The target was an HTH gntR-type domain-containing protein.

Target sequence: MLIRLDQTLDAPLFEQLASGLRASIIDGRLSGGERLPAARELADSLGVNVHTVLRAYHRLRDERLIELHRGRGAVVAVRIGGHAALAGAVYDLVDEAKNHELPEAALLALISEAYRSAPRASGVLRPMPTR

Starting minibinder sequence: SQAERNARAEAFAYFTIAILDYMLHNNMFTKEEFKEVHSISVEIADAFEEMDYERIYNLAEKLYEKLKEIYKLAIKRQQ

Backbone model:
């Protein structure tokens, strides 16, 4: 997948990069267990500072979408197999919203409210021990 | 815990790199000053790749102290 970065946008480059990778993981273009490029290689390819890529990878790790492993680099989390199904559910929701002529802003507001209303405490996976 | 120490090292490195970026954007470096701080930032990236959090923290501290020195000099260079 092509990742487009634009320094004229309000969002910092690492946020734009994280968003592009997140979208690819959620929609199944990057599968669970798939290796991402080394941060230095991706930074060279995109013409950005390596710390931009590292921040994006660390954001995705904190979101539990990727895992960082010594010797294996960055890998899409194996449990992400369900994210393809989530992407499908999102497309179905969007289709339903359009069938009812719900404006995008109203759909986003409904999603935000439903998410905030979830009765669940924040679940934090235990950190994996590192050497 | 070790996880908390690792998170603190990462946060400090992010903060210090953000200061470097701010000062670069504001043209606060001589060529030699930037070469020096850039070299440390590369070492930090290397330490991240090795997941060496003690080294990340030590390098971030070294970079932060150097940035403070350069900031004072940059202010004096203004008329």
């Amino acid at each position: 997948m092509l990742i487009r970065l634009d320094q004229t946008l309000d969002a910092p480059l690492f946020e734009q990069l994280a968003s592009g990778l997140r979208a690819s993981i959620i929609d199944g273009r990057l599968s669970g267990g798939e290796r991402l490029p080394a941060a230095r290689e991706l930074a060279d390819s995109l013409g950005v500072n390596v710390h931009t890529v590292l921040r994006a990878y660390h954001r995705l790790r904190d979101e539990r979408l990727i895992e960082l492993h010594r010797g294996r680099g960055a890998v899409v989390a194996v449990r992400i197999g369900g994210h393809a199904a989530l992407a499908g559910a999102v497309y179905d929701l969007v289709d339903e919203a359009k069938n009812h002529e719900l404006p995008e802003a109203a759909l986003l507001a409904l999603i935000s409210e439903a998410y905030r209303s979830a009765p669940r405490a924040s679940g934090v996976l235990r950190p994996m021990p590192t050497r | 815990s070790q996880a908390e120490r690792n998170a603190r090292a990462e946060a400090f490195a992010y903060f210090t790199i953000a200061i470097l970026d701010y000062m670069l954007h504001n043209n606060m470096f001589t060529k030699e000053e930037f070469k020096e701080v850039h070299s440390i930032s590369v070492e930090i990236a290397d330490a991240f790749e090795e997941m060496d959090y003690e080294r990340i923290y030590n390098l971030a501290e070294k970079l932060y102290e150097k940035l403070k020195e350069i900031y004072k000099l940059a202010i004096k260079r203004q008329q």

Every structure and binding outcome here was computed, with no affinity measurement behind it.

## Candidate 1: I44T/E50D

I44T/E50D was predicted to bind more weakly than the starting design. On the binder's second helix, I44 had rested against target H51, and E50 had made a backbone hydrogen bond to target R70. The variant could not be placed reliably, so a loss of nonpolar packing with threonine was only a possible cause.

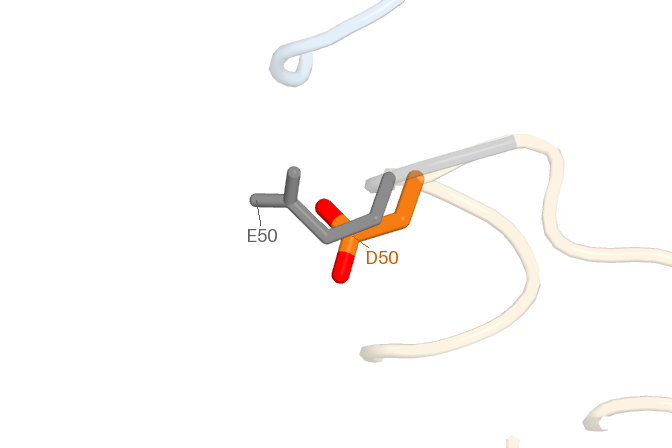
E50D, with the old side chain in gray and the new one in orange; target residues, blue in close-ups, are too distant to appear here. In every panel, a dashed line is a polar contact in that particular model; only those that persist from model to model count as bonds in the text.

## Candidate 2: A45F/E50D

With A45F/E50D, computed binding went down sharply from the start. Binder A45, on the second helix, had just grazed target V50, H51 and L54. No trustworthy complex emerged, but a phenyl ring may have been too large for that space. Its effect could not be separated from that of E50D.

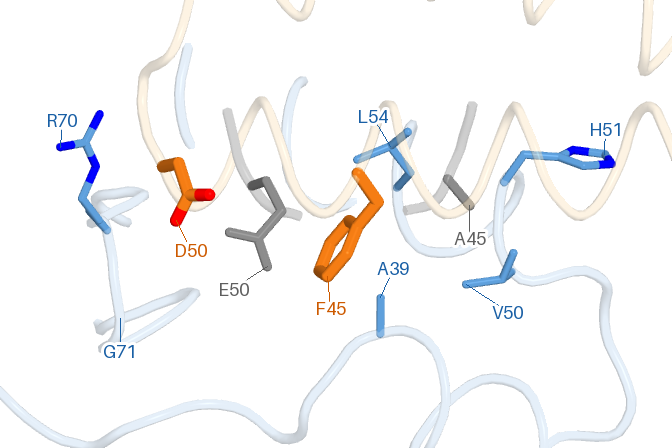
A45F and E50D with target A39, V50, H51, L54, R70 and G71.

## Candidate 3: E10R/E50D

E10R/E50D was a much poorer predicted binder than the start. E10, on the binder's first helix, had formed a salt bridge with target R61. Arginine would replace that attraction with a meeting of positive charges, a plausible penalty, although the docking was uncertain and E50D was again present.

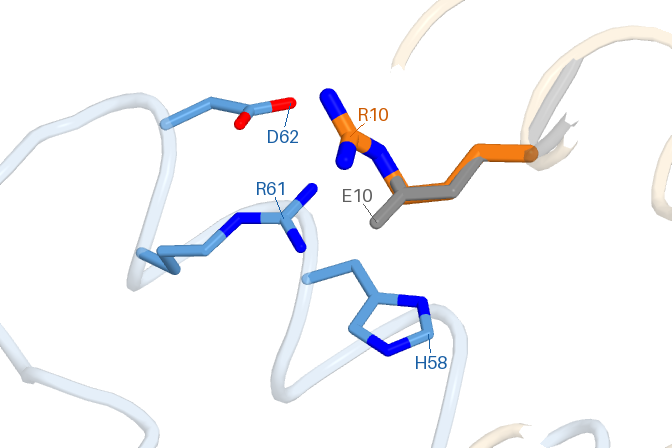
E10R laid onto the earlier design's pose, beside target H58, R61 and D62.

## Candidate 4: I44T/F48N

I44T/F48N came out far behind the start in the prediction. Binder I44 had leaned on target H51, and F48, a helical turn along, on target L54 and H58. The new contacts could not be established, but smaller, more polar side chains probably covered this surface less well.

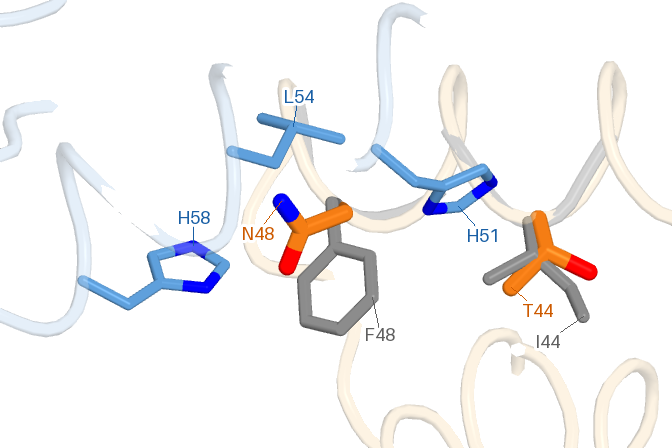
F48N and I44T laid onto the earlier design's pose, with target H51, L54 and H58.

## Candidate 5: Y14M

Y14M was predicted to bind far more tightly and became the running best. On the first helix, tyrosine had packed against target R55 and H58 and hydrogen-bonded to H58. Methionine kept the packing without the bond, and the binder shifted.

Binder E10 now met target H58 and approached the like-charged D62, while binder I17 reached target R55. Binder S41 and I44 lost their contacts with target H51, and binder F48 left target L54. Perhaps the slimmer, flexible methionine let the helices settle more favorably, though the contacts alone did not explain so large a gain.

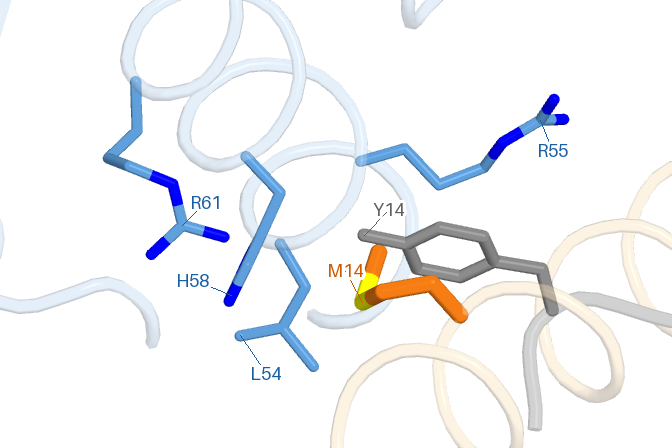
Y14M with target L54, R55, H58 and R61.

## Candidate 6: H38F/V42D

Computed binding went down with H38F/V42D, relative to the new running best. On the second helix, F38 packed against target N49 and V50, which histidine had only brushed. D42 traded valine's contact with target V50 for a salt bridge to target R40, and binder D21 stopped packing against target H51. The new ion pair may not have repaid the lost packing.

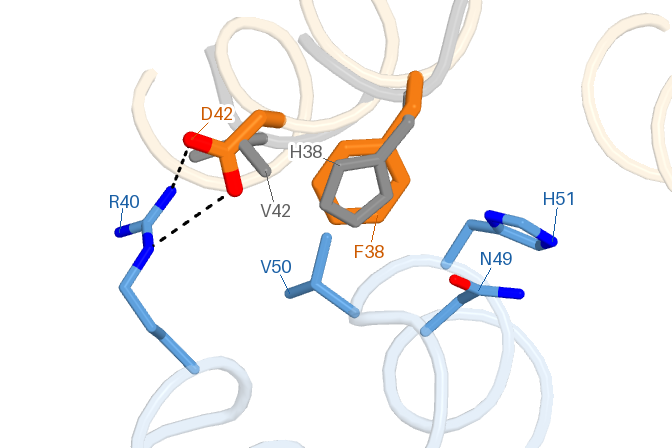
V42D and H38F with target R40, N49, V50 and H51.

## Candidate 7: A18D/D21L

A18D/D21L, both on the first helix, was predicted to bind much more weakly. Binder D21 had hydrogen-bonded to target H51 and formed a salt bridge with target R55; leucine offered only packing, against those residues and target F14. Binder D18 made its own bridge to R55, which alanine had scarcely reached, but apparently this could not replace the polar contacts of D21.

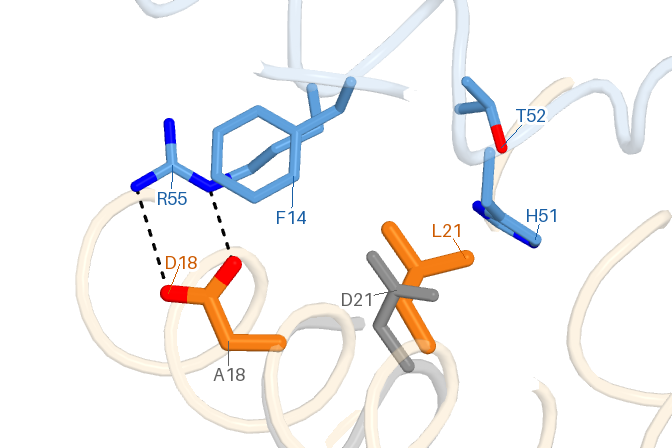
D21L and A18D with target F14, H51, T52 and R55.

## Candidate 8: D21Q/E49N

The prediction put D21Q/E49N far behind the running best. Glutamine removed the charge that binder D21 had paired with target R55. E49, on the second helix, had by now only light contact with target A38 and H69 through G71. That made position 21 the likelier cause, though there was no dependable structure to check.

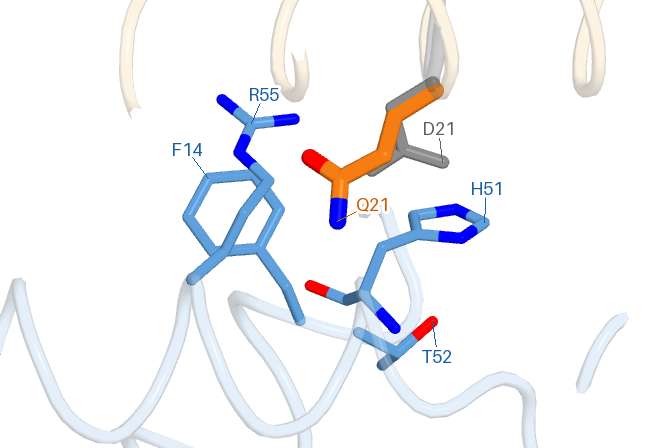
D21Q laid onto the earlier design's pose, near target F14, H51, T52 and R55.

## Candidate 9: A18D/M51E

A18D/M51E made a far poorer predicted binder. Binder D18 again gained a salt bridge to target R55. In the loop after the second helix, M51 had lain against target H69 and R70; glutamate kept R70 and hydrogen-bonded to its backbone, but lost H69. The cost of stripping water from the new carboxylates may have exceeded what their bonds returned.

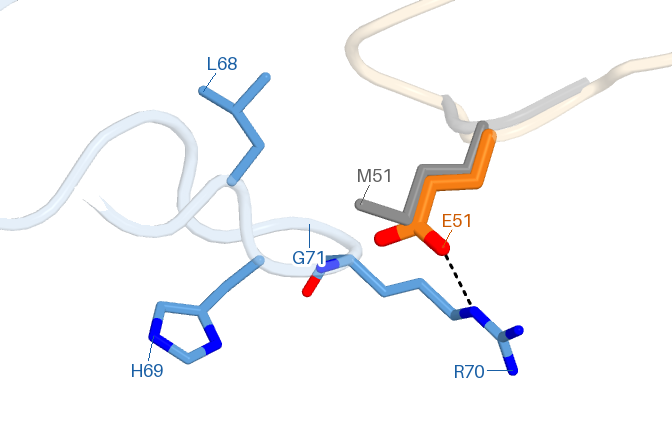
M51E with target L68, H69, R70 and G71.

## Candidate 10: V42L/A45F

With V42L/A45F, computed binding fell steeply. Binder V42 had packed against target V50, and binder A45 against target L54. The variant had no reliable placement. This second setback involving F45 suggested crowding at that position, although neither candidate tested it alone.

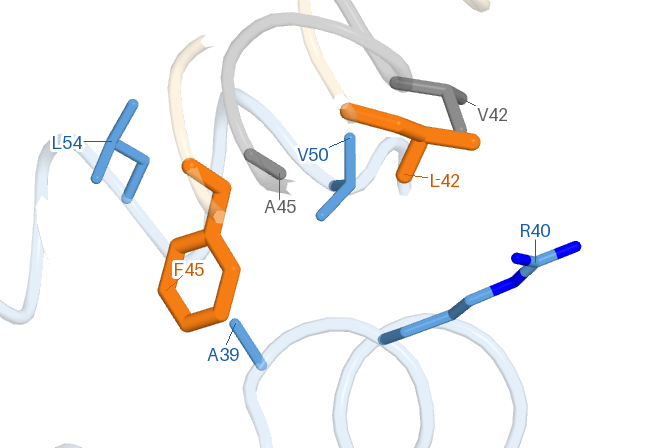
A45F and V42L with target A39, R40, V50 and L54.

## Candidate 11: E10L/I17F

E10L/I17F came out ahead in the prediction, and both mutations were carried forward. On the first helix, F17 kept isoleucine's contacts with target H51 and R55 and added L54. Binder L10 still touched target H58, but lost both the bridge to R61 and the like-charge approach to D62. Binder V42 gained target R40, and binder F48 exchanged target H58 for L54. The broader ring at 17 plausibly helped, though relief of repulsion could also have contributed.

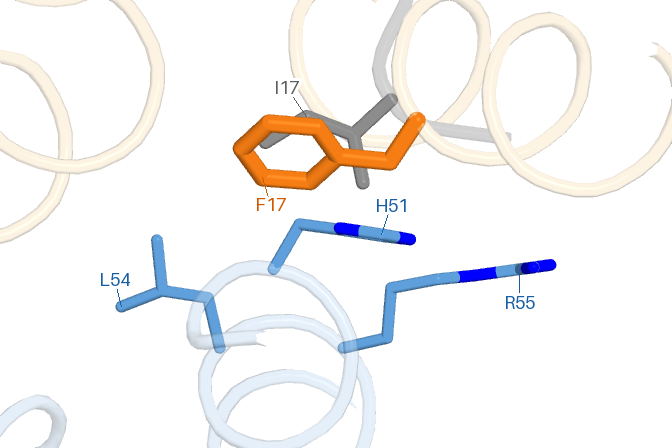
I17F with target H51, L54 and R55.

## Candidate 12: L10E/E49Q

L10E/E49Q was a better predicted binder and took over as the running best. Returning glutamate to position 10 restored the salt bridge to target R61 while preserving contact with H58. Binder Q49, like the glutamate before it, bonded backbone to backbone with target G71. The restored bridge was the visible explanation, but removing the charge at 49 may also have mattered.

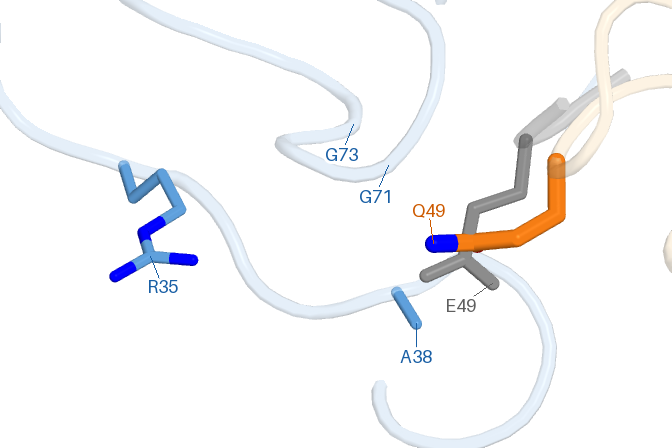
E49Q with target R35, A38, G71 and G73.

## Candidate 13: M14Y/F34Y

M14Y/F34Y was predicted to bind far more weakly. Binder Y14 regained its hydrogen bond to target H58 but lacked methionine's contact with target L54. On the second helix, Y34 hydrogen-bonded to target N49, which phenylalanine had hardly reached. Meanwhile, target R55 lost its packing with binder F17 and its bridge to binder D21. These losses seemed to outweigh the new bonds and some added packing elsewhere.

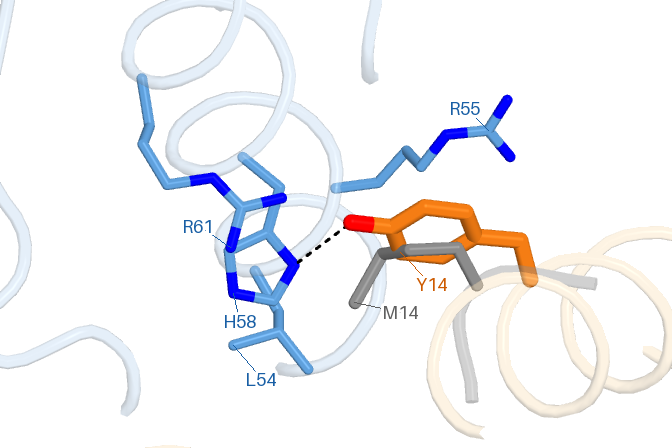
M14Y with target L54, R55, H58 and R61.

## Candidate 14: A45Y/F48L

A45Y/F48L sent computed binding far down. Binder A45 and F48 had both met target L54, with F48 also touching target H58. The complex could not be modelled with confidence. Another large ring at 45 fitted the crowding explanation, although losing the aromatic surface at 48 could have added to the damage.

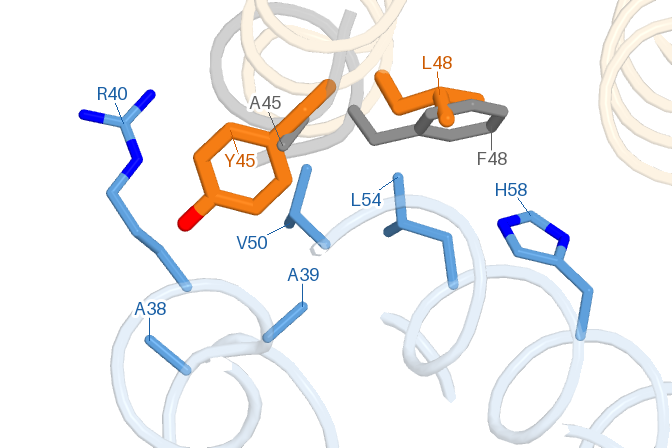
A45Y and F48L with target A38, A39, R40, V50, L54 and H58.

## Candidate 15: M51E

M51E alone was a much poorer predicted binder. Methionine had stretched across target L68, H69 and R70, whereas glutamate touched only R70 and hydrogen-bonded to its backbone. Binder Q49 also lost its backbone bond to target G71. Here the penalty belonged to one mutation, suggesting that this stretch of the target preferred a long nonpolar partner to a charged one.

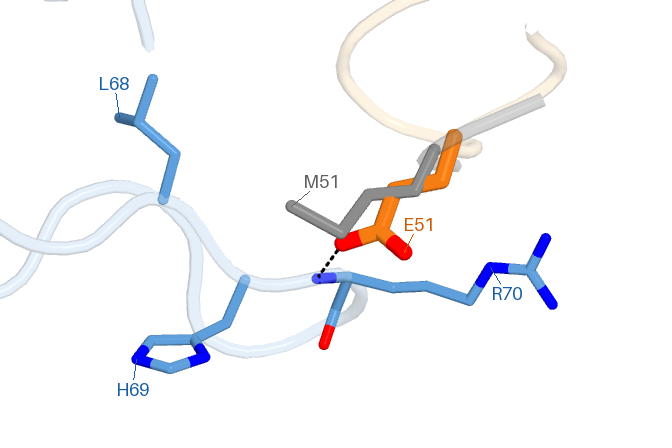
M51E with target L68, H69 and R70.

## Candidate 16: V42L/Q49Y

V42L/Q49Y was predicted to bind more tightly and became the running best. Binder L42 retained contact with target R40 and also reached V50. Binder Y49 kept the backbone pairing with target G71, packed against target A38, G71, R72 and G73, and added hydrogen bonds to R35 and the G71 backbone. Binder E10 gained a hydrogen bond to target H58 while again nearing D62.

Glycines leave the backbone accessible, which probably suited tyrosine's flat ring and hydroxyl. Still, the gain belonged to the pair of mutations.

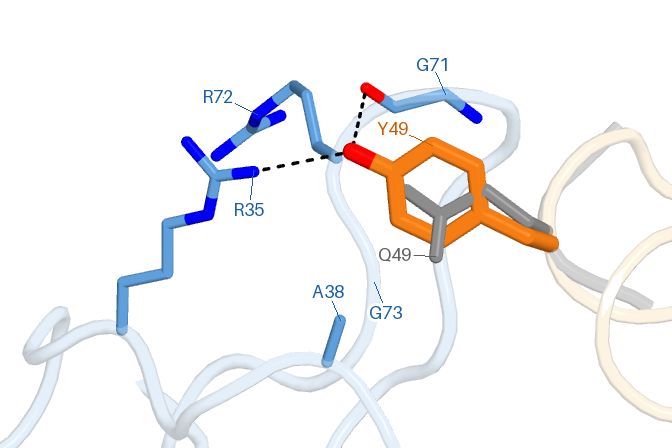
Q49Y with target R35, A38, G71, R72 and G73.

## Candidate 17: M14Y/L24D

M14Y/L24D fell far behind in the prediction. Tyrosine at 14 again exchanged packing with target L54 for a hydrogen bond to target H58, and binder E10 lost its own hold on H58. On the first helix, L24 had merely skimmed target N49 and H51, and D24 skimmed only N49. Together with the isolated comparison in candidate 5, this pointed toward Y14, without clearing D24.

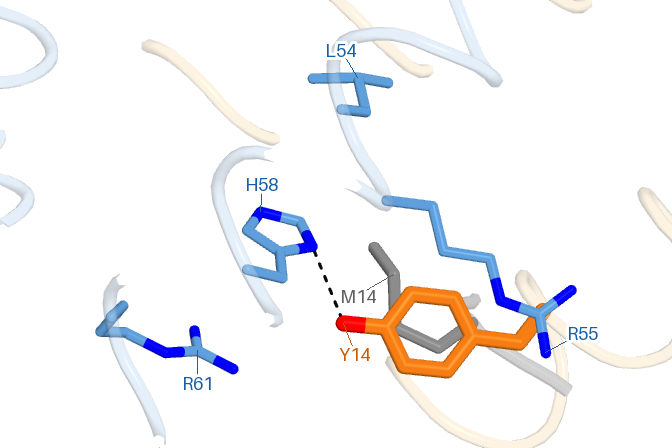
M14Y beside target L54, R55, H58 and R61.

## Candidate 18: F17S/E50D

Computed binding dropped greatly with F17S/E50D. Binder S17 still touched target H51 and R55 and hydrogen-bonded to H51, but neither it nor binder M14 now reached target L54. Binder D21 lost its bond to target H51, while binder S41 gained one. Since binder D50 preserved the backbone bond to target R70, reduced coverage of L54 seemed the more likely cause.

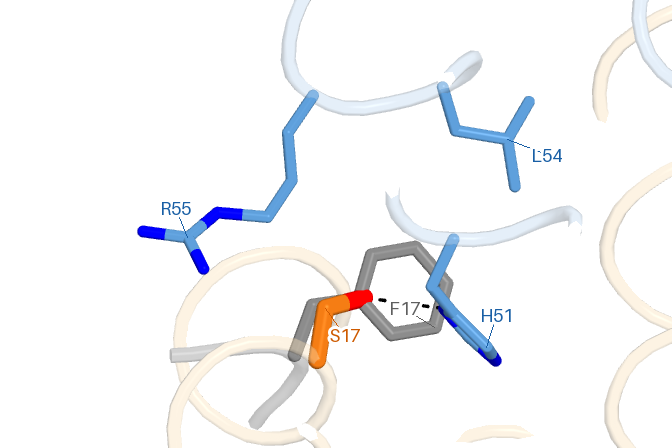
F17S with target H51, L54 and R55.

## Candidate 19: F17Q/L24Y

F17Q/L24Y was predicted to bind much more weakly. A polar amide replaced the ring that had covered target H51, L54 and R55, and a bulkier residue arrived at binder position 24, on the interface's edge. Without a credible bound arrangement, lost aromatic packing remained an inference, though one consistent with the serine variant.

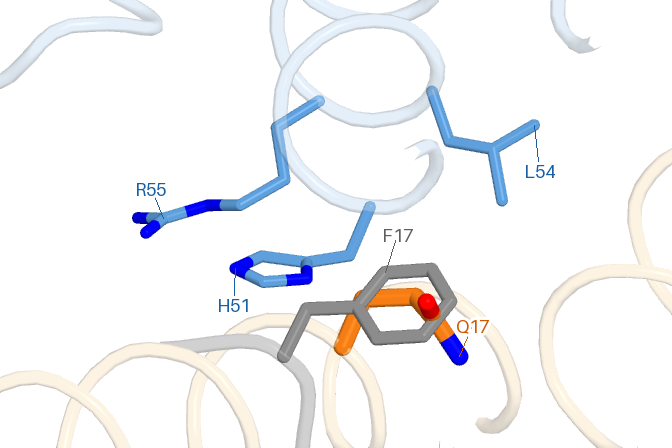
F17Q beside target H51, L54 and R55.

## The overall best and what the target wanted

Candidate 16 was the overall best, a far better predicted binder than the start, with a confidently modelled interface. Its net mutations were Y14M/I17F/V42L/E49Y.

Final sequence: SQAERNARAEAFAMFTFAILDYMLHNNMFTKEEFKEVHSISLEIADAFYEMDYERIYNLAEKLYEKLKEIYKLAIKRQQ

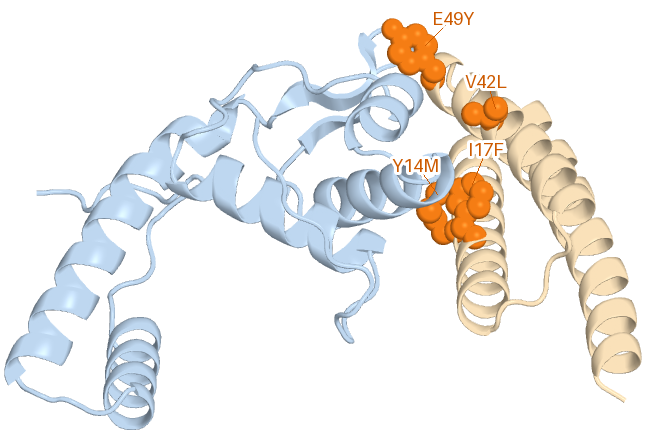
The whole final complex, with the target pale blue, the binder pale orange and side chains that differ from the start as orange spheres.

At the center, the predictions favored nonpolar coverage of the target helix bearing H51, L54, R55 and H58. The binder supplied a flexible methionine at 14, aromatic rings at 17 and 48 and a small alanine at 45, all meeting target L54. Leucines flanked them, with binder L20 against target H51 and binder L42 against target R40 and V50.

Around that center, the favored design paired acidic residues at binder positions 10, 21 and 46 with target R61, R55 and R40, respectively. Along target L68 through G73, it used a tyrosine at 49, a backbone hydrogen bond at 50 and a long nonpolar side chain at 51. Positions 20 and 46 were never varied, so their roles rested on modelled contacts alone.

The predictions argued most directly against tyrosine at 14 and glutamate at 51. Paired mutations also cautioned against large rings at 45, polar residues at 17, smaller residues at 48, a positive charge at 10 and loss of the charge at 21. Added hydrogen bonds and salt bridges tended to be favored when the existing nonpolar packing stayed in place.